# Reading a Strand-and-Loop Interface, One Mutant at a Time

The target is a DUF1566 domain-containing protein from Pseudomonas, a name that marks a domain of unknown function.

Target sequence: MNAQAQGNPLLVAPEIGQVWIGQGGIYLGLRQYPEGLCHLIAAAEDLSGRYAYGDYGKKVEAVSRTDGRANTEILLAREGKHPAAIAAAKLECEGHQDFYLPSIGELHHAWQFAPESFATNWWYWSSSQSSANHAYILDFAGGWLYGYGKYNERLVRPVRRFLQ

The site is rich in aromatic residues. A strand running from Gly143 to Gly149 carries Trp144, Tyr146 and Tyr148, with His134 and Tyr136 on a strand of their own. Around them lie Arg65, Trp123, the loop residues Tyr151 and Asn152, and a helix offering His108, Trp111 and Gln112.

The binder is a minibinder of 86 residues.

Starting binder sequence: MKNLEGMTLKEKMKYISEEAVEELGIKAEIVKAVYDKEYNTVTVYLDSEDDVDSLILTPHDKGPLPVQFAEVFDELEKSEELLEIG

This is the structural model for those sequences.
Amino acid sequence: MNAQAQGNPLLVAPEIGQVWIGQGGIYLGLRQYPEGLCHLIAAAEDLSGRYAYGDYGKKVEAVSRTDGRANTEILLAREGKHPAAIAAAKLECEGHQDFYLPSIGELHHAWQFAPESFATNWWYWSSSQSSANHAYILDFAGGWLYGYGKYNERLVRPVRRFLQ
Amino acid sequence: MKNLEGMTLKEKMKYISEEAVEELGIKAEIVKAVYDKEYNTVTVYLDSEDDVDSLILTPHDKGPLPVQFAEVFDELEKSEELLEIG
């Protein structure tokens, strides 16, 4: 048996809530996705500034509560309309450029398993649309999920995922 | 923590919805609450002065909402599905 690179952080997932060196941020654990079981990573910090979900009054098809990558792709296809999704997708960190705006379920997962790095005095945009006028936010102070007006500017914490 | 025993499914859903709104101090009236079987959530729709139109309740293990939906109201009272109040 080849020596496992035991102790090499790039080859072994850290404990949930800790930085995974080389993977772009904080390890949130495993989640099931259409492509299979994936590691979920949150950027280590919020993006600077605040962003609107965007396009208030227009219903879009970014409606998954569980797959923020799929939602983000839908939002990006409407070029310029969705500042929060655009900002999340622009992040480059540790050579990774596959960040996206998390779904409401991915944000709730972050609250359940690794809430410590998230702000509790502001709300976070998810990619998940509720209606033409509203999209979901998460309040990390208590893990509360609200439908909230798309024009409001709130925090963005990009995430990325990759197959186990 | 209130015992939900003896309540109807509709009463149970109303109770947790009201408790959530009260706990959060939201100045809003509950318009309806809808259970979503796909996501295992209750969406409480609100008429509020804030730009908040709804609240999603997701059962988890971190605290009451009578004991995080008591096995989703005993599997929706043994298959007699209740999807909506209001």

Its strand 3 (Asp53 to Leu57) lies along the target's Trp144 strand, and the two backbones hydrogen-bond to each other. Helix 1 covers Trp144 from one side, and loops reach the rest. No structure or effect here was measured in a lab; a model predicts them all.

Each mutant below is compared with the parent, meaning the best design so far.

## Strand 3 and the loops beside it

True or false: the I16Y/I26V/I56V mutant would outperform the parent in binding the target? False; the two are predicted to tie, so the parent stays. Binder Ile56, in strand 3, packs on the target's Arg65, Tyr136 and Leu145. Val56 keeps Tyr136, Leu145 and the backbone bond to Leu145, but lets go of Arg65. Residue 16 has no steady contact either way, and residue 26 only grazes Tyr146. Valine is probably a close enough greasy stand-in for isoleucine.

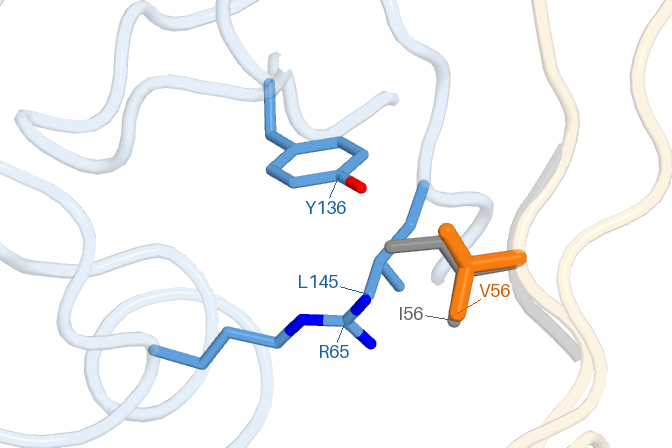
I56V up close, with the old side chain in gray, the new one in orange, and the target's Arg65, Tyr136 and Leu145 in blue. Each close-up shows one of several predicted models, with close polar atoms joined by dashes; a bond that most other predictions lack is treated as absent in the text.

Is the Y39K mutant predicted to be the better binder? No, it is predicted to be far worse, and the parent stays. Tyr39 sits in a binder loop, its ring against the target's Arg65 and Thr66. With lysine there, the model finds no pose it trusts, so there are no new contacts to read. A likely reason is charge: lysine and Arg65 are both positive.

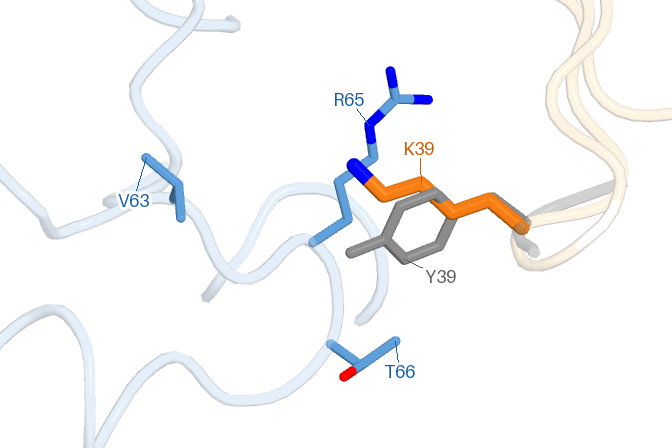
Y39K laid onto the parent's pose, near the target's Val63, Arg65 and Thr66.

Would D51W hurt how this binder sticks to the target? Yes, it's predicted to hurt badly, so the edit is dropped. Asp51, in the loop leading into strand 3, hydrogen-bonds to the target's Tyr151 and Asn152, packs on Tyr148, and pairs backbone to backbone with Gly149. The mutant's pose is too uncertain to interpret. Tryptophan is bulky and has no negative charge, so it probably can't replace aspartate's polar contacts.

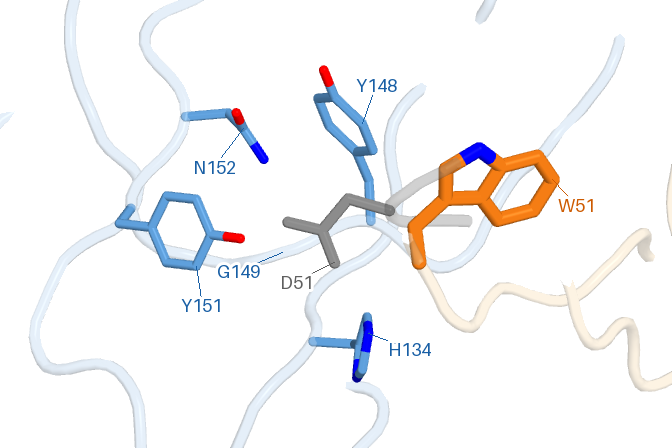
D51W laid onto the parent's pose, near the target's His134, Tyr148, Gly149, Tyr151 and Asn152.

True or false: the L55W mutant would outperform the parent? False; a tie is predicted, and the parent stays. Leu55, in strand 3, packs on the target's Trp144 and Tyr146, and so does Trp55. Around it, Ala20, Leu24 and Leu57 lose their hold on Trp144, while His60 gains a hydrogen bond to Gln112. Both side chains are large and greasy, which may be why the swap is tolerated.

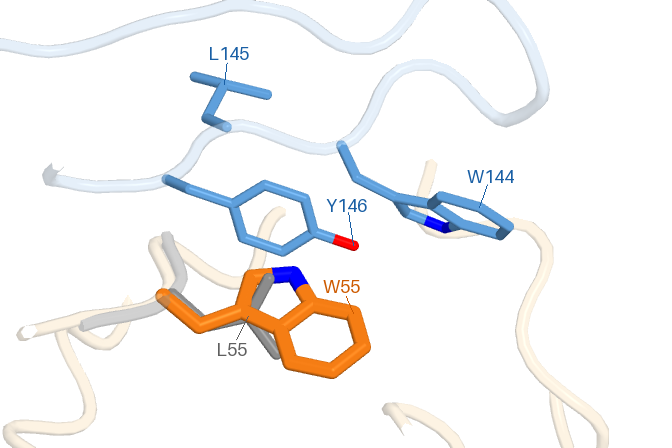
L55W near the target's Trp144, Leu145 and Tyr146.

Is the Y39L/L55N/I56L/L65V mutant predicted to be the better binder? No, it comes out far worse, and the parent stays. The edits touch the loop over Arg65, the strand positions facing Trp144, Tyr146, Tyr136 and Leu145, and a loop residue that only brushes Trp144. Again no reliable pose emerges. Asparagine is a polar residue in a greasy spot, a plausible problem, but four edits arrive together and none can be singled out.

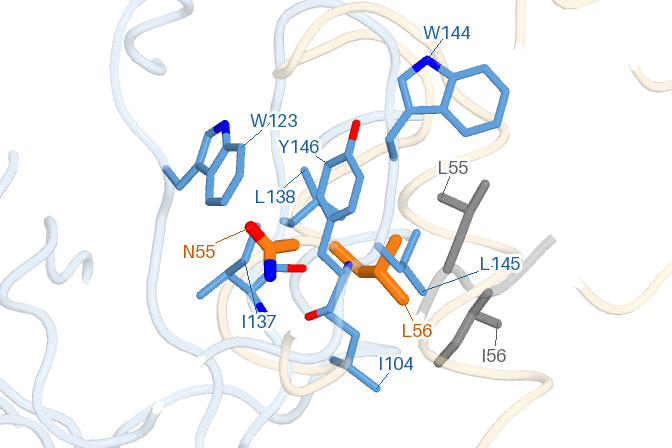
L55N and I56L laid onto the parent's pose, near the target's Ile104, Trp123, Ile137, Leu138, Trp144, Leu145 and Tyr146.

## Positions 52 and 54

Would V52I hurt how this binder sticks to the target? No, it should help: the mutant is predicted to be better and becomes the new parent. Val52 nestles among the target's Trp123, Tyr146 and Tyr148, and Ile52 touches the same three. Asp51 also picks up packing on Tyr151, though Leu57 loses Trp144. Isoleucine is slightly larger and just as greasy, so it probably fills this aromatic pocket better.

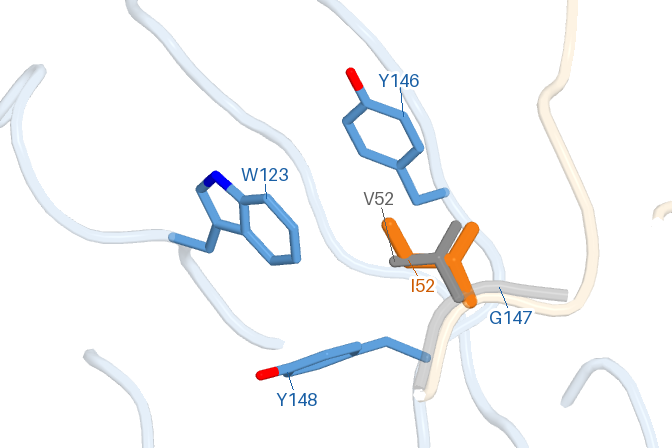
V52I near the target's Trp123, Tyr146, Gly147 and Tyr148.

True or false: the S54E mutant would outperform the parent? False; it is predicted to do far worse, and the parent keeps Ser54. This strand 3 serine bonds to Gly147 of the target through both its backbone and its side chain. Glu54 keeps the backbone bond but sends its side chain to Tyr136, packing and hydrogen-bonding there. His60 gains contacts with His108 and Gln112, while Tyr39 loses Thr66. Nothing in these contacts explains so large a drop.

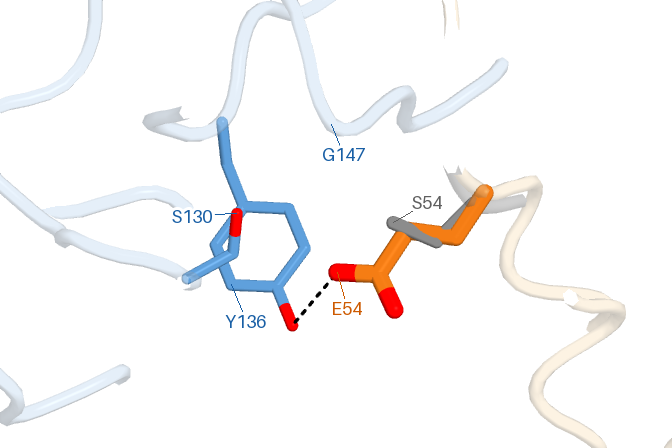
S54E near the target's Ser130, Tyr136 and Gly147.

## The loop after strand 3, and helix 2

Is the T41V/H60E/D61N/P66S mutant predicted to be the better binder? Yes, it is predicted to be better, and all four edits carry forward. Val41 gives up Thr41's hydrogen bond to the target's Arg65. In the loop after strand 3, Glu60 packs on His108 and Gln112, which His60 only skimmed, while residue 61 stays marginal and residue 66 touches nothing steadily. Elsewhere, Thr58 gains a hydrogen bond to His108, and Phe69 settles on Trp144. The firmer loop contacts may help, but the edits aren't separated.

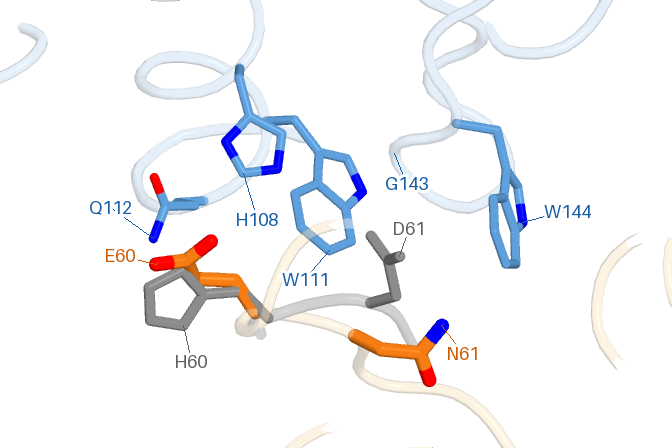
H60E and D61N near the target's His108, Trp111, Gln112, Gly143 and Trp144.

Would Y39F/S54E/F69R hurt how this binder sticks to the target? No, it should help, and the mutant becomes the parent. Phe39 keeps its ring on the target's Arg65. Glu54 makes the same Tyr136 and Gly147 contacts as it did alone, and Arg69, in helix 2, stays on Trp144. Asn61 now bonds to the backbone of Gly142, and Glu60 reaches Trp111 but leaves His108, while Thr58 loses its bond there. Since S54E alone looked so poor, its effect seems to depend on its surroundings, though the contacts don't show how.

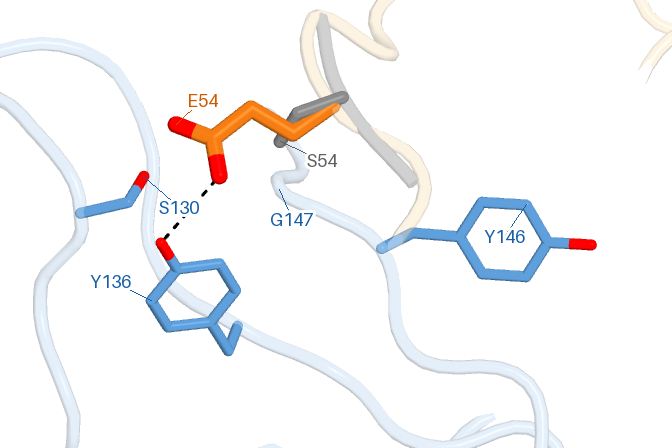
S54E near the target's Ser130, Tyr136, Tyr146 and Gly147.

## Strand 3 and position 52 again

True or false: the D36Q/L55P/L57Y mutant would outperform the parent? False; it is predicted to be far worse, and the parent stays. Leu55 and Leu57 both pack on the target's Trp144, and Leu55 also on Tyr146, while Asp36 is only marginally near Arg65. The model gives no dependable pose for the mutant. Proline often disrupts strands, so L55P is a reasonable suspect, but not an isolated one.

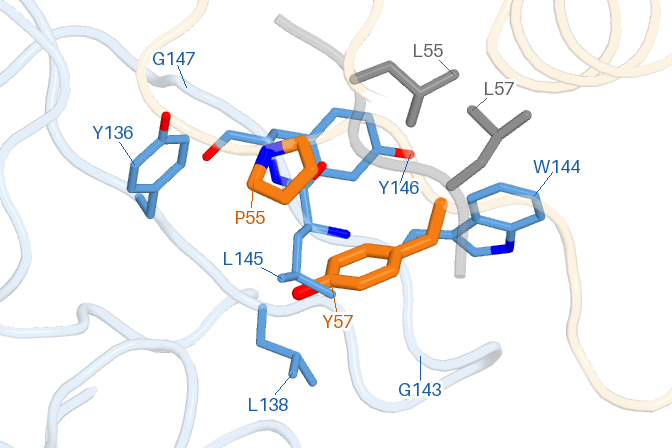
L55P and L57Y laid onto the parent's pose, near the target's Tyr136, Leu138, Gly143, Trp144, Leu145, Tyr146 and Gly147.

Is the I52W mutant predicted to be the better binder? No, it is predicted to be far worse, so Ile52 stays. Trp52 still packs on the target's Trp123, Tyr146 and Tyr148, exactly as Ile52 does, so the contacts alone don't account for the loss. Size may: tryptophan is much bulkier, and the pocket may have little room to spare.

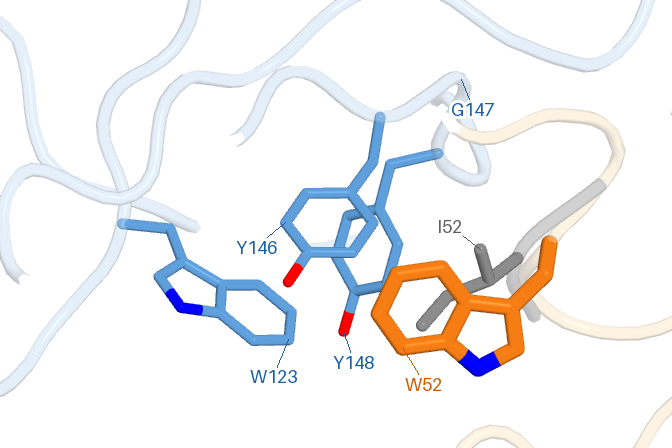
I52W near the target's Trp123, Tyr146, Gly147 and Tyr148.

## Helix 1 and the loop at position 60

Would A20R/L24I/L57F hurt how this binder sticks to the target? Yes, it's predicted to hurt, and the parent stays. Arg20, in helix 1, keeps Trp144 and adds a hydrogen bond to Tyr146. Ile24 holds Tyr146 but loses Trp144, and Phe57 stays on Trp144. Ile26 loses Tyr146, Asn61 loses its bond to Gly142, and Lys62 gains a backbone bond to Trp144. The weaker greasy cover from helix 1 may matter, though the three edits can't be told apart.

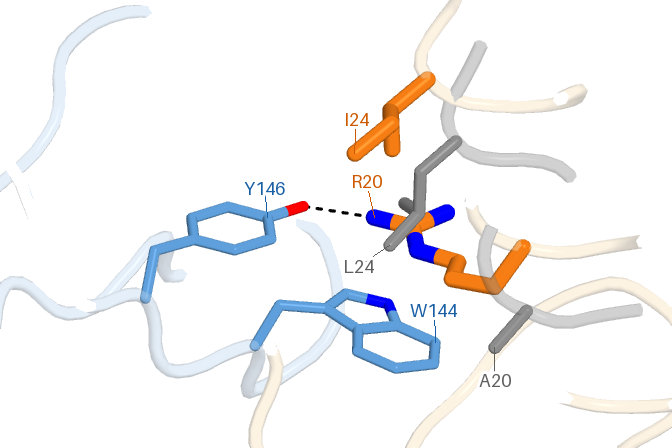
A20R and L24I near the target's Trp144 and Tyr146.

True or false: the E60R mutant would outperform the parent? False; the two are predicted to tie, and Glu60 stays. Both side chains pack on the target's Trp111 and Gln112. The charge flips without a predicted cost, so this spot probably depends little on its sign.

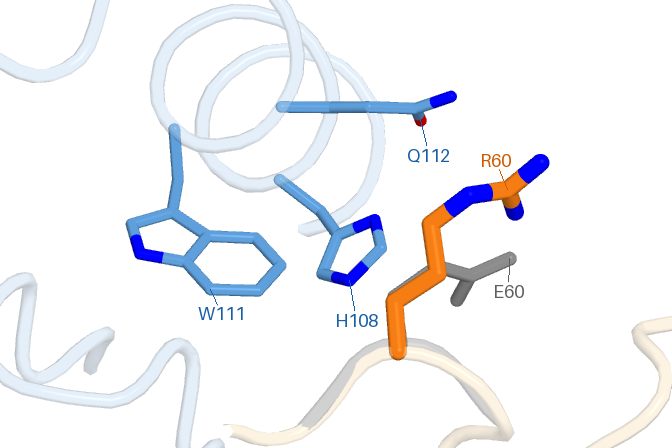
E60R near the target's His108, Trp111 and Gln112.

## Both ends of the interface

Is the L24M/V41I/D51E/D53P mutant predicted to be the better binder? No, it is predicted to be far worse, and the parent stays. Glu51 still bonds to the target's Tyr151 but loses Asn152 and the backbone bond to Gly149. Pro53 packs on His134 and Gly147 but loses its hydrogen bonds to both. Met24 drops Tyr146, Ile52 drops Tyr148, and Ile41 changes little. Proline lacks aspartate's charged group, which fits the lost His134 bond, but the blame can't be divided.

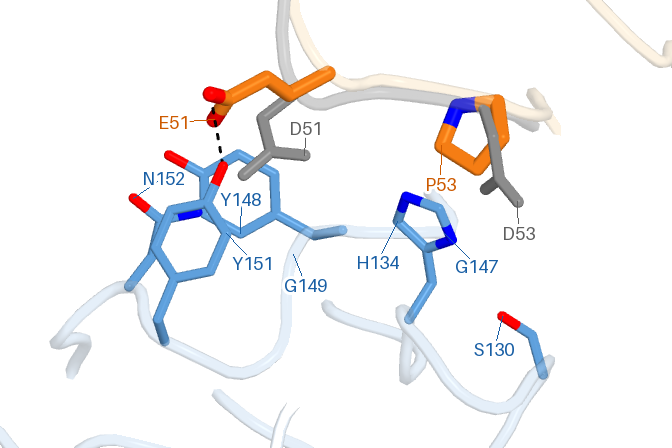
D51E and D53P near the target's Ser130, His134, Gly147, Tyr148, Gly149, Tyr151 and Asn152.

Would A20K/L24V/I56A/E60Q hurt how this binder sticks to the target? Yes, it's predicted to hurt badly, and the parent stays. Ala56 keeps Leu145 but loses Tyr136, and Val24 keeps Trp144 but loses Tyr146. Lys20 and Gln60 hold their old contacts. Leu55 and Leu57 also come off Trp144, and Lys62 loses its backbone bond to Gly142, outweighing new contacts from Phe39, Asp51 and Thr58. Smaller side chains at 24 and 56 probably leave the aromatic surface less covered, though no single edit is isolated.

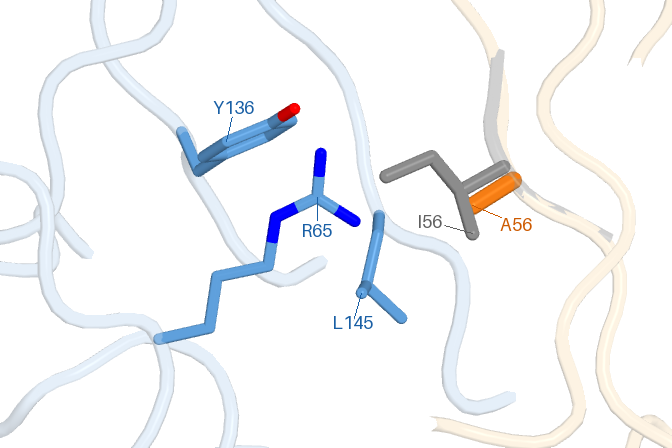
I56A near the target's Arg65, Tyr136 and Leu145.

## The best design

The overall best is the Y39F/S54E/F69R mutant, which also carries V52I and T41V/H60E/D61N/P66S. It is predicted to bind far better than the starting design, with a confidently modelled interface.

Final binder sequence: MKNLEGMTLKEKMKYISEEAVEELGIKAEIVKAVYDKEFNVVTVYLDSEDDIDELILTPENKGPLSVQRAEVFDELEKSEELLEIG

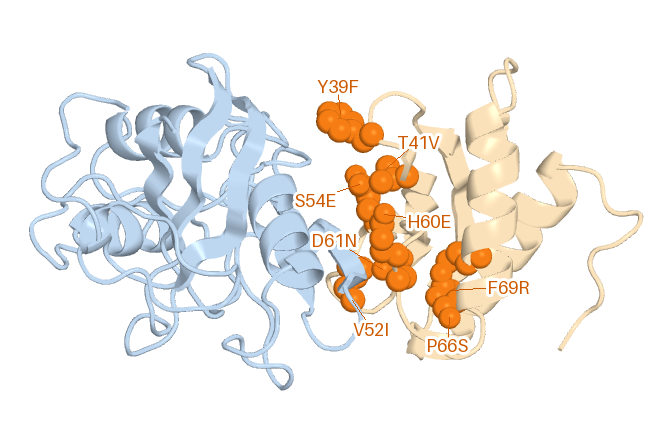
The whole final complex, with the target in pale blue, the binder in pale orange, and the side chains that differ from the start as orange spheres.

## What this target wants from a binder

The predictions favor a greasy strand laid along the target's Trp144 strand. Position 55 suits a large greasy side chain: leucine and tryptophan tie, while asparagine and proline appear only in failing groups. Position 56 accepts isoleucine or valine; leucine and alanine there appear only in mutants that fall far behind. Leucine at 24 and 57 helps cover Trp144, and every group that replaces either one loses, though never in isolation.

Position 52 wants a mid-sized greasy residue: isoleucine beats valine, and tryptophan looks too big. Position 39 favors an aromatic ring over Arg65, and lysine is best avoided.

Keep aspartate at 51, where tryptophan fails alone and glutamate fails in company. Aspartate at 53 also looks worth keeping for His134, on less certain evidence. Position 60 is more forgiving, since glutamate and arginine tie. Glutamate at 54 deserves caution: it is predicted to be harmful alone, yet it belongs to the best design.